The target was the Nudix hydrolase domain of the m7GpppN-mRNA hydrolase from Saccharomyces cerevisiae.

Target sequence (residues written without a prefix): KSIPVRGAAIFNENLSKILLVQGTESDSWSFPRGKISKDENDIDCCIREVKEEIGFDLTDYIDDNQFIERNIQGKNYKIFLISGVSEVFNFKPQVRNEIDKIEWFDFKKISKTMYKSNIKYYLINSMM

Starting antibody Fv (heavy chain H:, light chain L:, each numbered sequentially): VH: EVTLKESGPALVKPTQTLTLTCTFSGFSLSTDGKSVGWIRQPPGKALEWLANIYRFDRKYYNPSLKNRLTISKDTSKNQVVLTMTNMDPVDTATYYCARSDQGAFDVWGQGTMVTVSS VL: DIQMTQSPSSLSASVGDRVTITCLASEDIYGYLAWYQQKPGKAPKLLIYAASTLQSGVPSRFSGSGSGTDYTLTISSLQPEDFATYYCQQYQNRPWTFGGGTKVEIK

A model of the two together, with the target as the first chain:
């Protein structure tokens, strides 16, 4: 029915910030993520989609056992929890016209103001 | 100071299995962003990547070597082991272990020459 | 697999010369390119990563540039210790692949 989605909640070295993306056709900020390809496992999908969307290789960061999984509107989301990523890495999309912005957000600010902010977030409140 | 050192036999007969150990210090594979890989260099020829092993035990191999490679780690000993089966004289090379970050190899061992000969 | 074509395969130069070495990737590598220096009997040494970022301790006469498929290593004023073989390496996609090398010799 709905193809499962895999992505990452990417935190910096001191866990104060989370890296979010905004698509070219959306004003919402969310996890870098994408749909599983044919014969692809969850980890490989997450690594591939994040590399495509932000240019960062999660292979050395991703732990099979650290994720949040939810079914939302009939679609299965699995978001791996990633930490220790440098803020100074030059994140750039490798796919054309899908990702407009990649930015670090103060995580406490997101969780405190998720329902009262004029900044739109997608999936974050459902999963965190 | 980060160092890596390769150890293993200098001479291997055709069809035998090569086992190489990389012993390193100054970092741990439990550290974010660091991995250990193996690269070989036949005499007078270019470098060829063989395998990498990552913190959470993910492993990647050069597909050109047709499942001849196995890589493993012992994090408590700061060691990575490469096993290569069915050795052939064309596999004669200097074998290096090296630390990588995102795929670039920033610190290399001195290398160990492995000769495959009757 | 991404093939790396390095040119020239060798060159002769004098101390003080400006030396340029090129690598061509078979597809876009998004700046995920490293340059290594190797002297006879020694392991490679990382000079440049991310196409243009100097590794700590590498002299500023080394510089890297390029984007897409085309990348260049430049030595602005060749020194006696720079006579070596140089390799590029892409780390966009596994398998990681190296160029064939450029041997820089004394004229």
């Amino acid at each position: 029915k709905s193809i499962p989605v895999r992505g990452a909640a990417i935190f910096n070295e001191n866990l104060s910030k989370i890296l979010l993306v905004q698509g070219t056709e959306s004003d919402s900020w969310s996890f870098p993520r994408g749909k599983i390809s044919k014969d692809e496992n969850d980890i490989d999908c997450c690594i591939r989609e994040v590399k495509e969307e932000i240019g960062f290789d999660l292979t050395d960061y991703i732990d099979d056992n650290q994720f949040i999984e939810r079914n939302i509107q009939g679609k299965n989301y699995k978001i791996f929890l990633i930490s220790g990523v440098s803020e100074v890495f030059n994140f750039k999309p490798q796919v054309r016209n899908e990702i407009d912005k990649i930015e670090w957000f103060d995580f406490k600010k997101i969780s405190k103001t998720m329902y009262k902010s004029n900044i739109k977030y997608y999936l974050i409140n459902s999963m965190m | 100071e980060v160092t890596l050192k390769e150890s293993g036999p200098a001479l291997v007969k055709p069809t035998q299995t090569l086992t190489l150990t990389c012993t390193f210090s100054g970092f741990s594979l439990s550290t974010d962003g660091k991995s250990v890989g193996w690269i070989r260099q036949p005499p007078g020829k270019a470098l060829e990547w063989l395998a990498n092993i990552y913190r959470f035990d993910r492993k990647y191999y050069n597909p050109s070597l047709k499942n001849r490679l196995t890589i493993s780690k012992d994090t408590s000993k700061n060691q990575v082991v490469l096993t290569m089966t069915n050795m052939d004289p064309v596999d004669t090379a200097t074998y290096y272990c090296a630390r990588s970050d995102q795929g670039a190899f920033d610190v290399w061992g001195q290398g160990t020459m492995v000769t495959v000969s009757s | 697999d991404i093939q790396m074509t390095q040119s020239p395969s060798s060159l002769s130069a004098s101390v003080g010369d400006r030396v340029t070495i090129t690598c061509l990737a078979s597809e876009d590598i998004y700046g995920y390119l490293a340059w290594y220096q190797q002297k006879p009997g020694k392991a490679p040494k990382l000079l440049i990563y991310a196409a243009s970022t100097l590794q700590s301790g590498v002299p500023s006469r080394f510089s890297g540039s390029g984007s897409g498929t085309d990348y260049t290593l430049t030595i602005s004023s060749l020194q006696p210790e720079d006579f070596a073989t140089y390799y590029c390496q892409q780390y966009q996609n596994r398998p990681w692949t190296f160029g064939g090398g450029t041997k820089v010799e004394i004229k």

All structures and binding effects here were predicted by a model, and experiments might show something different.

The first variant combined two substitutions, H:G33F/L:Y30R. H:Gly33, in CDR-H1, had only grazed target Asp60 and Tyr61, while L:Tyr30, in CDR-L1, had rested against Gln94 and hydrogen-bonded to its backbone. The pair came out behind in the prediction, so the starting design remained the parent. H:Phe33 reached Asp60, Tyr61, Ser83 and Gly84, and L:Arg30 touched Gln94 without the hydrogen bond. Among other shifts, L:Arg94 lost its salt bridge to Asp57. The setback could not be assigned to either substitution from this variant alone.

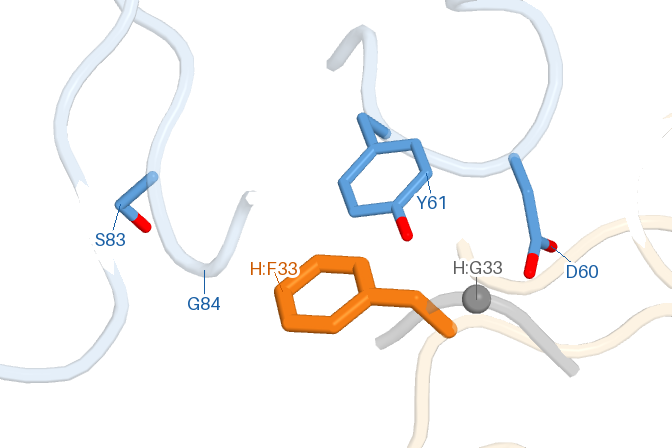
H:G33F beside target Asp60, Tyr61, Ser83 and Gly84, with the old side chain gray, the new one orange and target residues blue. Each close-up shows one of several predicted models, with close polar atoms joined by dashes; the text follows the consensus of the predictions, so the two can differ.

H:G33P replaced the same glycine at the edge of Asp60 and Tyr61. Predicted binding was improved, and this variant became the parent. H:Pro33 settled against Tyr61, which neighboring H:Asp32 stopped contacting. The proline ring probably offered the aromatic side chain a nonpolar surface that glycine lacked, and it may also have steadied the loop.

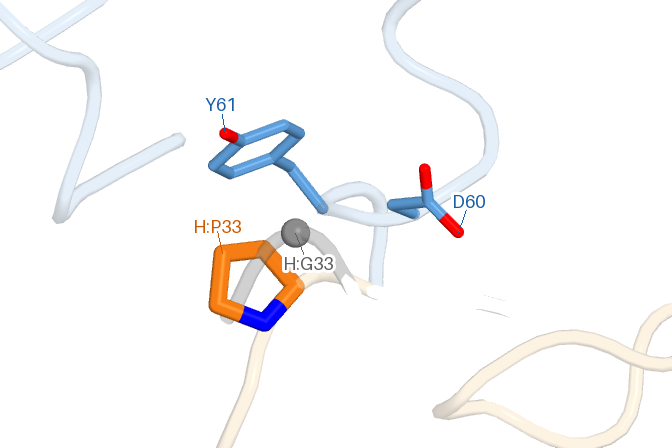
H:G33P with target Asp60 and Tyr61.

L:Q92N shortened a CDR-L3 glutamine that hydrogen-bonded to target Gln94 and, through its own backbone, to Lys51. Predicted binding was probably reduced, and the glutamine stayed. L:Asn92 preserved both bonds, although H:Arg58 lost contact with Thr59. The contacts offered no clear explanation.

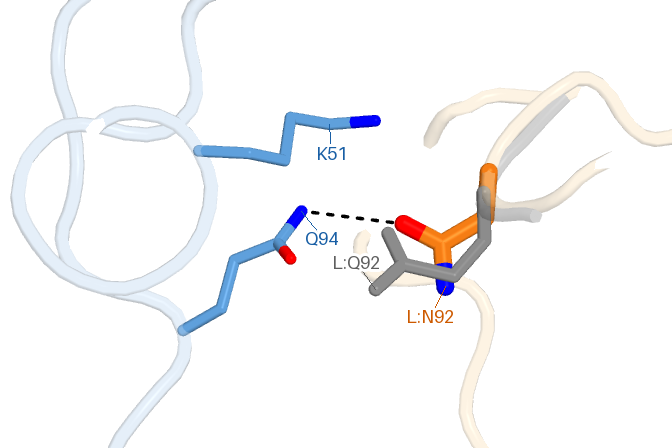
L:Q92N with target Lys51 and Gln94.

In CDR-H2, H:R55N exchanged an arginine that only brushed target Asp60 for a small, neutral amide. Predicted binding was unchanged, so the parent was kept. The backbone of H:Asn55 formed a hydrogen bond to Asp60, and L:Tyr32 picked up a contact with Phe89. The arginine's charge had apparently contributed little, despite the acid nearby.

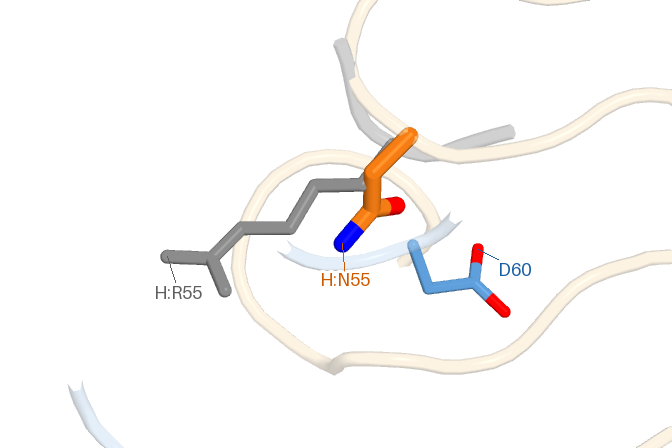
H:R55N next to target Asp60.

H:P33F/L:R94Y altered both the proline lying against Tyr61 and a CDR-L3 arginine that made a salt bridge to Asp57 and a hydrogen bond to Thr59. The variant came out level in the prediction and was set aside. H:Phe33 covered Asp60, Tyr61 and Gly84, whereas L:Tyr94 kept only a faint contact with Thr59. L:Tyr30 also lost its hydrogen bond to Gln94. Either the lost polar contacts were worth little, or gains elsewhere offset them.

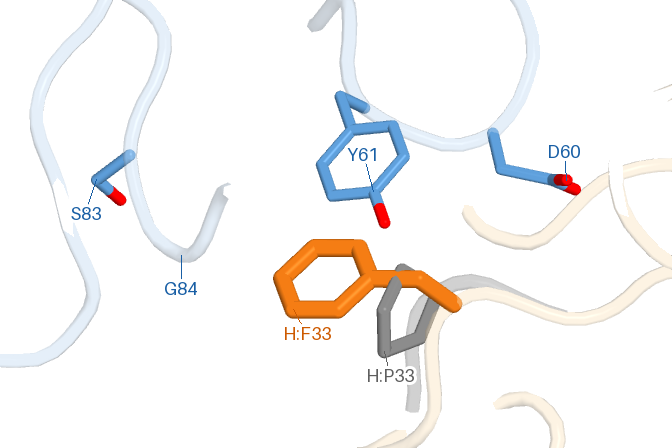
H:P33F with target Asp60, Tyr61, Ser83 and Gly84.

H:P33F was then made alone, again replacing the proline against Tyr61. The prediction showed no real difference, and proline was retained. Phenylalanine once more spread over Asp60, Tyr61 and Gly84, so its broader contact seemed to add nothing to what the smaller ring supplied. This also suggested that it had not been hiding a large cost of L:R94Y in the preceding variant.

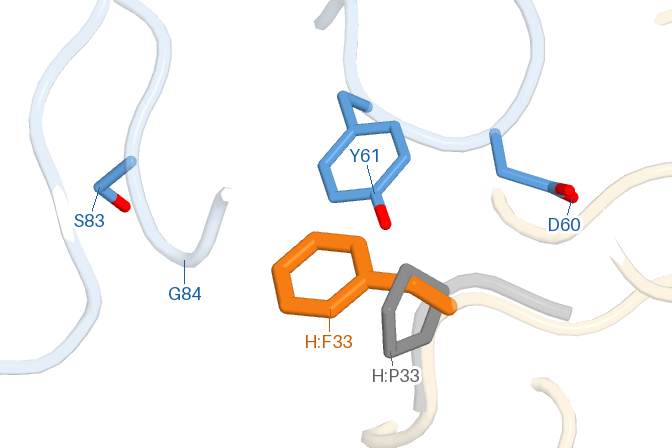
The single substitution H:P33F with target Asp60, Tyr61, Ser83 and Gly84.

H:K34P/L:Y32N changed a CDR-H1 lysine that scarcely reached Asp60 and a CDR-L1 tyrosine that lay against Lys51 and Gly55, hydrogen-bonding to the Gly55 backbone. Predicted binding held steady, and the parent stood. H:Pro34 remained at the margin of Asp60, and L:Asn32 only skimmed Lys51 and Gln94. The light chain lost further hydrogen bonds, while H:Ser35, H:Arg55 and H:Gln102 gained bonds to Asp60. Gains on one chain may have balanced losses on the other.

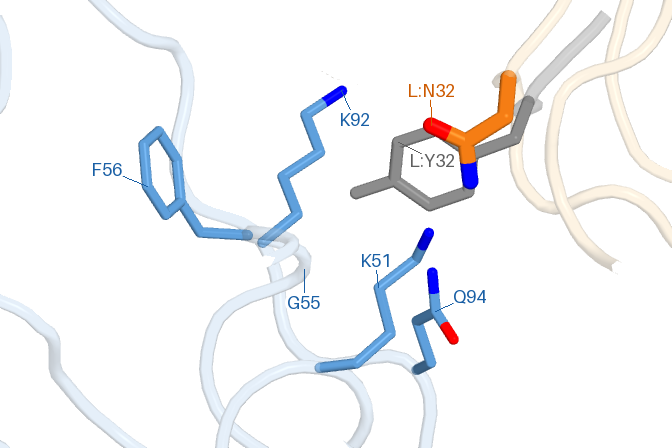
L:Y32N with target Lys51, Gly55, Phe56, Lys92 and Gln94.

H:Y54R put arginine in place of a CDR-H2 tyrosine that was packed against target Thr59 and Asp60. It came out far behind in the prediction and was dropped. H:Arg54 still touched both residues and even formed a salt bridge with Asp60. However, H:Phe56 lost contact with Tyr61, and H:Arg58 with Ile43 and Thr59. The flat tyrosine ring likely helped seat the whole loop, a role that a flexible, charged side chain could not fill.

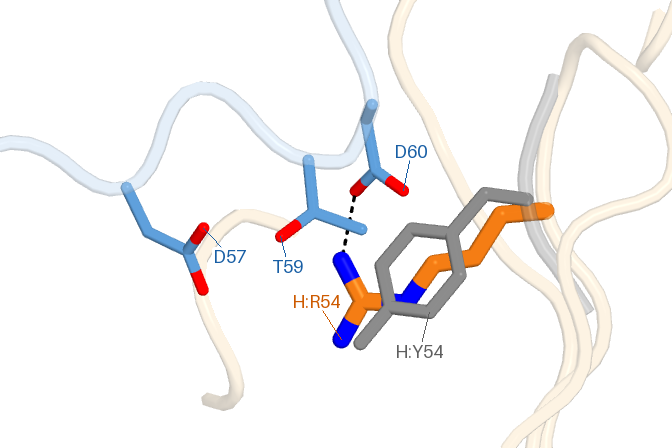
H:Y54R with target Asp57, Thr59 and Asp60.

H:F56Y added a hydroxyl to the CDR-H2 ring that lay along target Tyr61, Ile62 and Asp63. This left predicted binding unchanged, and phenylalanine stayed. H:Tyr56 contacted the same residues, and H:Arg55 gained a hydrogen bond to the Asp60 backbone. The shared aromatic ring presumably did the work.

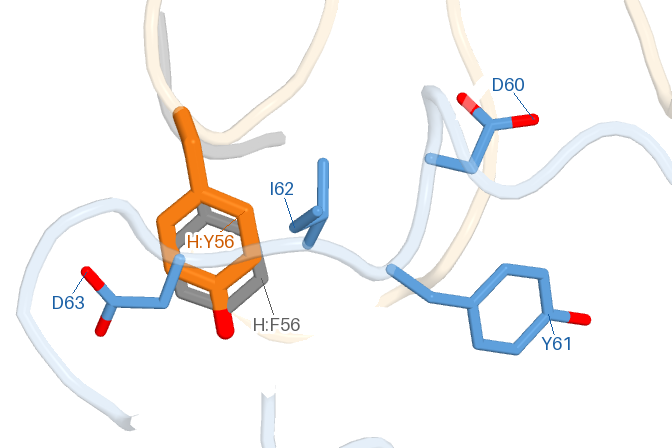
H:F56Y with target Asp60, Tyr61, Ile62 and Asp63.

In CDR-H3, H:Q102N shortened a glutamine that contacted target Phe56, Asp57 and Phe89 and hydrogen-bonded to the Asp57 backbone. The variant tied with the parent in the prediction and was not kept. H:Asn102 gave up those contacts for a bond from its backbone to Asp60, and the salt bridge from L:Arg94 to Asp57 was among the other losses. New contacts, including H:Pro33 against Asp60 and a hydrogen bond from H:Tyr60 to Asp44, may have compensated.

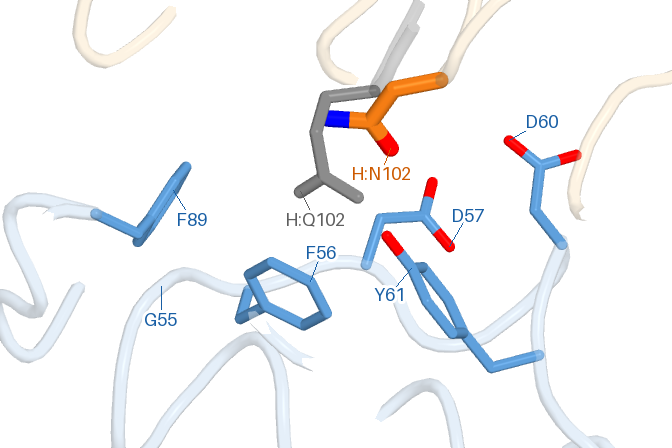
H:Q102N with target Gly55, Phe56, Asp57, Asp60, Tyr61 and Phe89.

H:Q102I swapped that glutamine, beside Phe56, Asp57 and Phe89, for a branched hydrophobic residue. No clear change in predicted binding followed, so glutamine remained. H:Ile102 kept the Phe56 contact and bonded through its backbone to Asp60, while L:Arg94 again lost its salt bridge. The position appeared tolerant, perhaps because a backbone hydrogen bond was available to quite different residues.

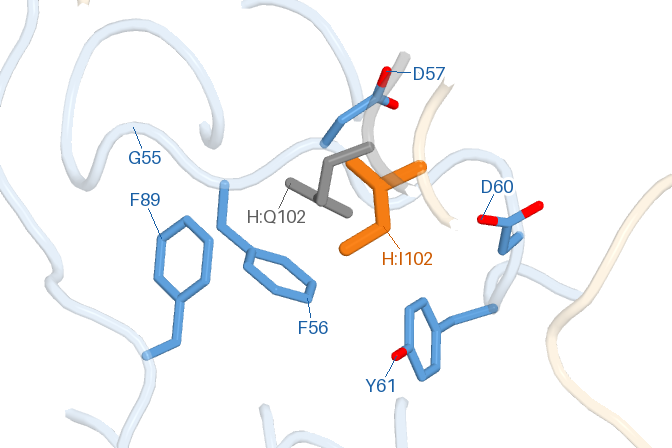
H:Q102I with target Gly55, Phe56, Asp57, Asp60, Tyr61 and Phe89.

L:Y32N, now on its own, replaced the tyrosine that leaned on Lys51 and Gly55 and bonded to the Gly55 backbone. It came out slightly ahead in the prediction and became the parent, joining H:G33P. L:Asn32 made only glancing contact with Lys51 and Gln94, and nothing was gained elsewhere. The contacts did not explain the small advantage, but the large ring was evidently dispensable.

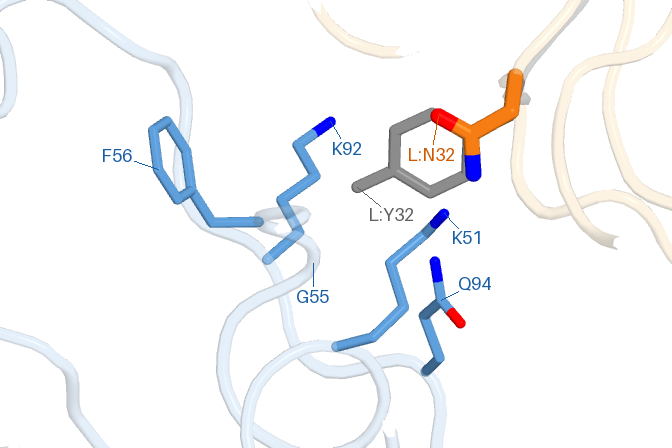
The single substitution L:Y32N with target Lys51, Gly55, Phe56, Lys92 and Gln94.

L:G31D/L:N32Y changed adjacent CDR-L1 residues, a glycine with no lasting target contact and the asparagine that skimmed Lys51 and Gln94. Predicted binding was unchanged, and neither substitution was carried forward. L:Asp31 formed a salt bridge with target Lys92, and L:Tyr32 recovered its contacts with Lys51 and Gly55. A small benefit from the charge pair may have cancelled a small cost of restoring tyrosine, though the aspartate was never tested alone.

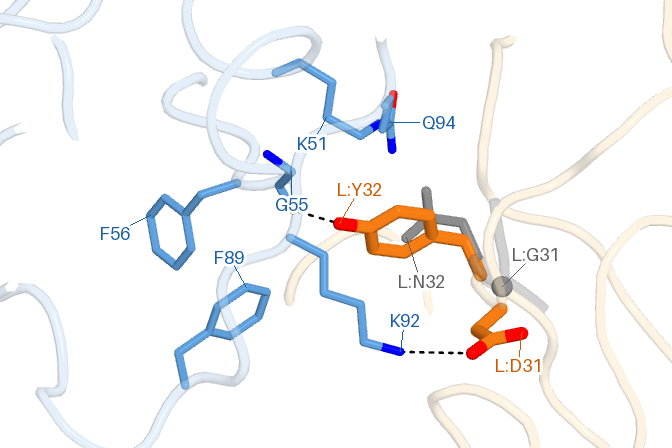
L:G31D/L:N32Y with target Lys51, Gly55, Phe56, Phe89, Lys92 and Gln94.

H:K34V removed the charge of the CDR-H1 lysine on the fringe of Asp60. The prediction placed it level with the parent, which was retained. H:Val34 hardly reached Asp60 either, and L:Tyr30 lost its hydrogen bond to Gln94. Neither the lysine nor that bond seemed essential.

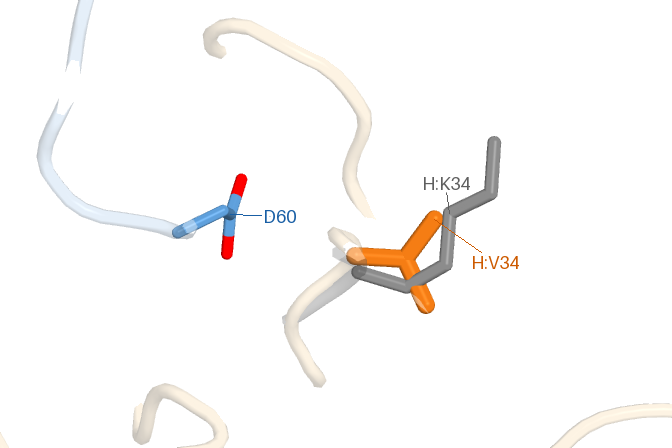
H:K34V near target Asp60.

H:D101P/L:W96Y replaced a CDR-H3 aspartate that sat close to the similarly charged Asp60, together with a CDR-L3 tryptophan that lightly touched Asp57. The pair improved predicted binding and was adopted. H:Pro101 made no persistent target contact, and L:Tyr96 touched Asp57 just as lightly. Relief of repulsion between the acids was a plausible reason. However, that close approach had also disappeared in the previous two variants without a net gain, so loop shape or the smaller ring of L:Tyr96 may have mattered. Neither substitution was isolated.

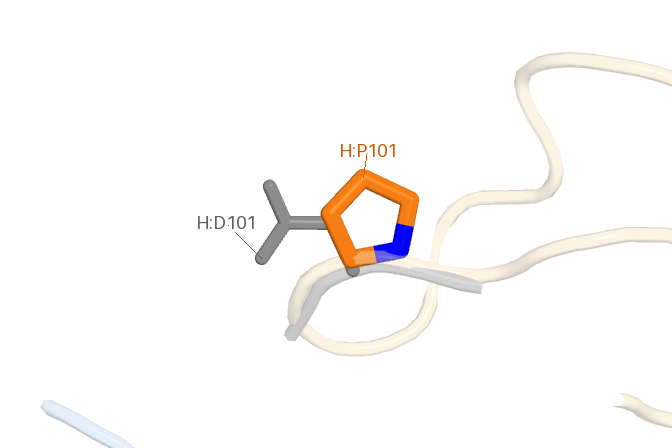
H:D101P, with no target residue close enough to be drawn.

The best design overall carried H:G33P/H:D101P/L:Y32N/L:W96Y. It came out far ahead of the starting design in the prediction, and its interface was modelled with confidence.

Final sequence: VH: EVTLKESGPALVKPTQTLTLTCTFSGFSLSTDPKSVGWIRQPPGKALEWLANIYRFDRKYYNPSLKNRLTISKDTSKNQVVLTMTNMDPVDTATYYCARSPQGAFDVWGQGTMVTVSS VL: DIQMTQSPSSLSASVGDRVTITCLASEDIYGNLAWYQQKPGKAPKLLIYAASTLQSGVPSRFSGSGSGTDYTLTISSLQPEDFATYYCQQYQNRPYTFGGGTKVEIK

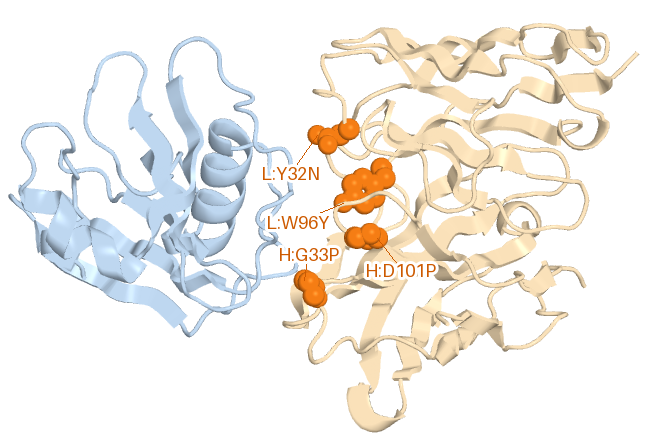
The whole final complex, with the target pale blue, the binder pale orange and the side chains that differ from the start as orange spheres.

Taken together, the predictions favored a binder that laid rings along the target loop from Thr59 to Asp63. CDR-H2 carried much of this interface. Tyrosine at H:54, against Thr59 and Asp60, was strongly preferred to arginine, and either phenylalanine or tyrosine served at H:56. H:Tyr60 rested on Thr59, and H:Arg58 paired with Asp44 and Asp64, though neither was varied. At H:33, the predictions favored a nonpolar side chain against Tyr61, with proline ahead of glycine and phenylalanine about equal to proline.

Around this core, L:Tyr30 and L:Gln92 held Gln94, and glutamine was probably preferable to asparagine at L:92. H:Gln102 and L:Arg94 engaged Asp57 but appeared replaceable. The predictions leaned slightly toward a small amide at L:32, and favored uncharged proline at H:101 together with tyrosine at L:96. They argued against arginine at H:54 and, less certainly, against arginine at L:30 or an acid at H:101 beside Asp60. Added salt bridges and broader contacts did not reliably improve predicted binding, and the variant that gained a charge pair at the expense of CDR-H2 packing fared worst.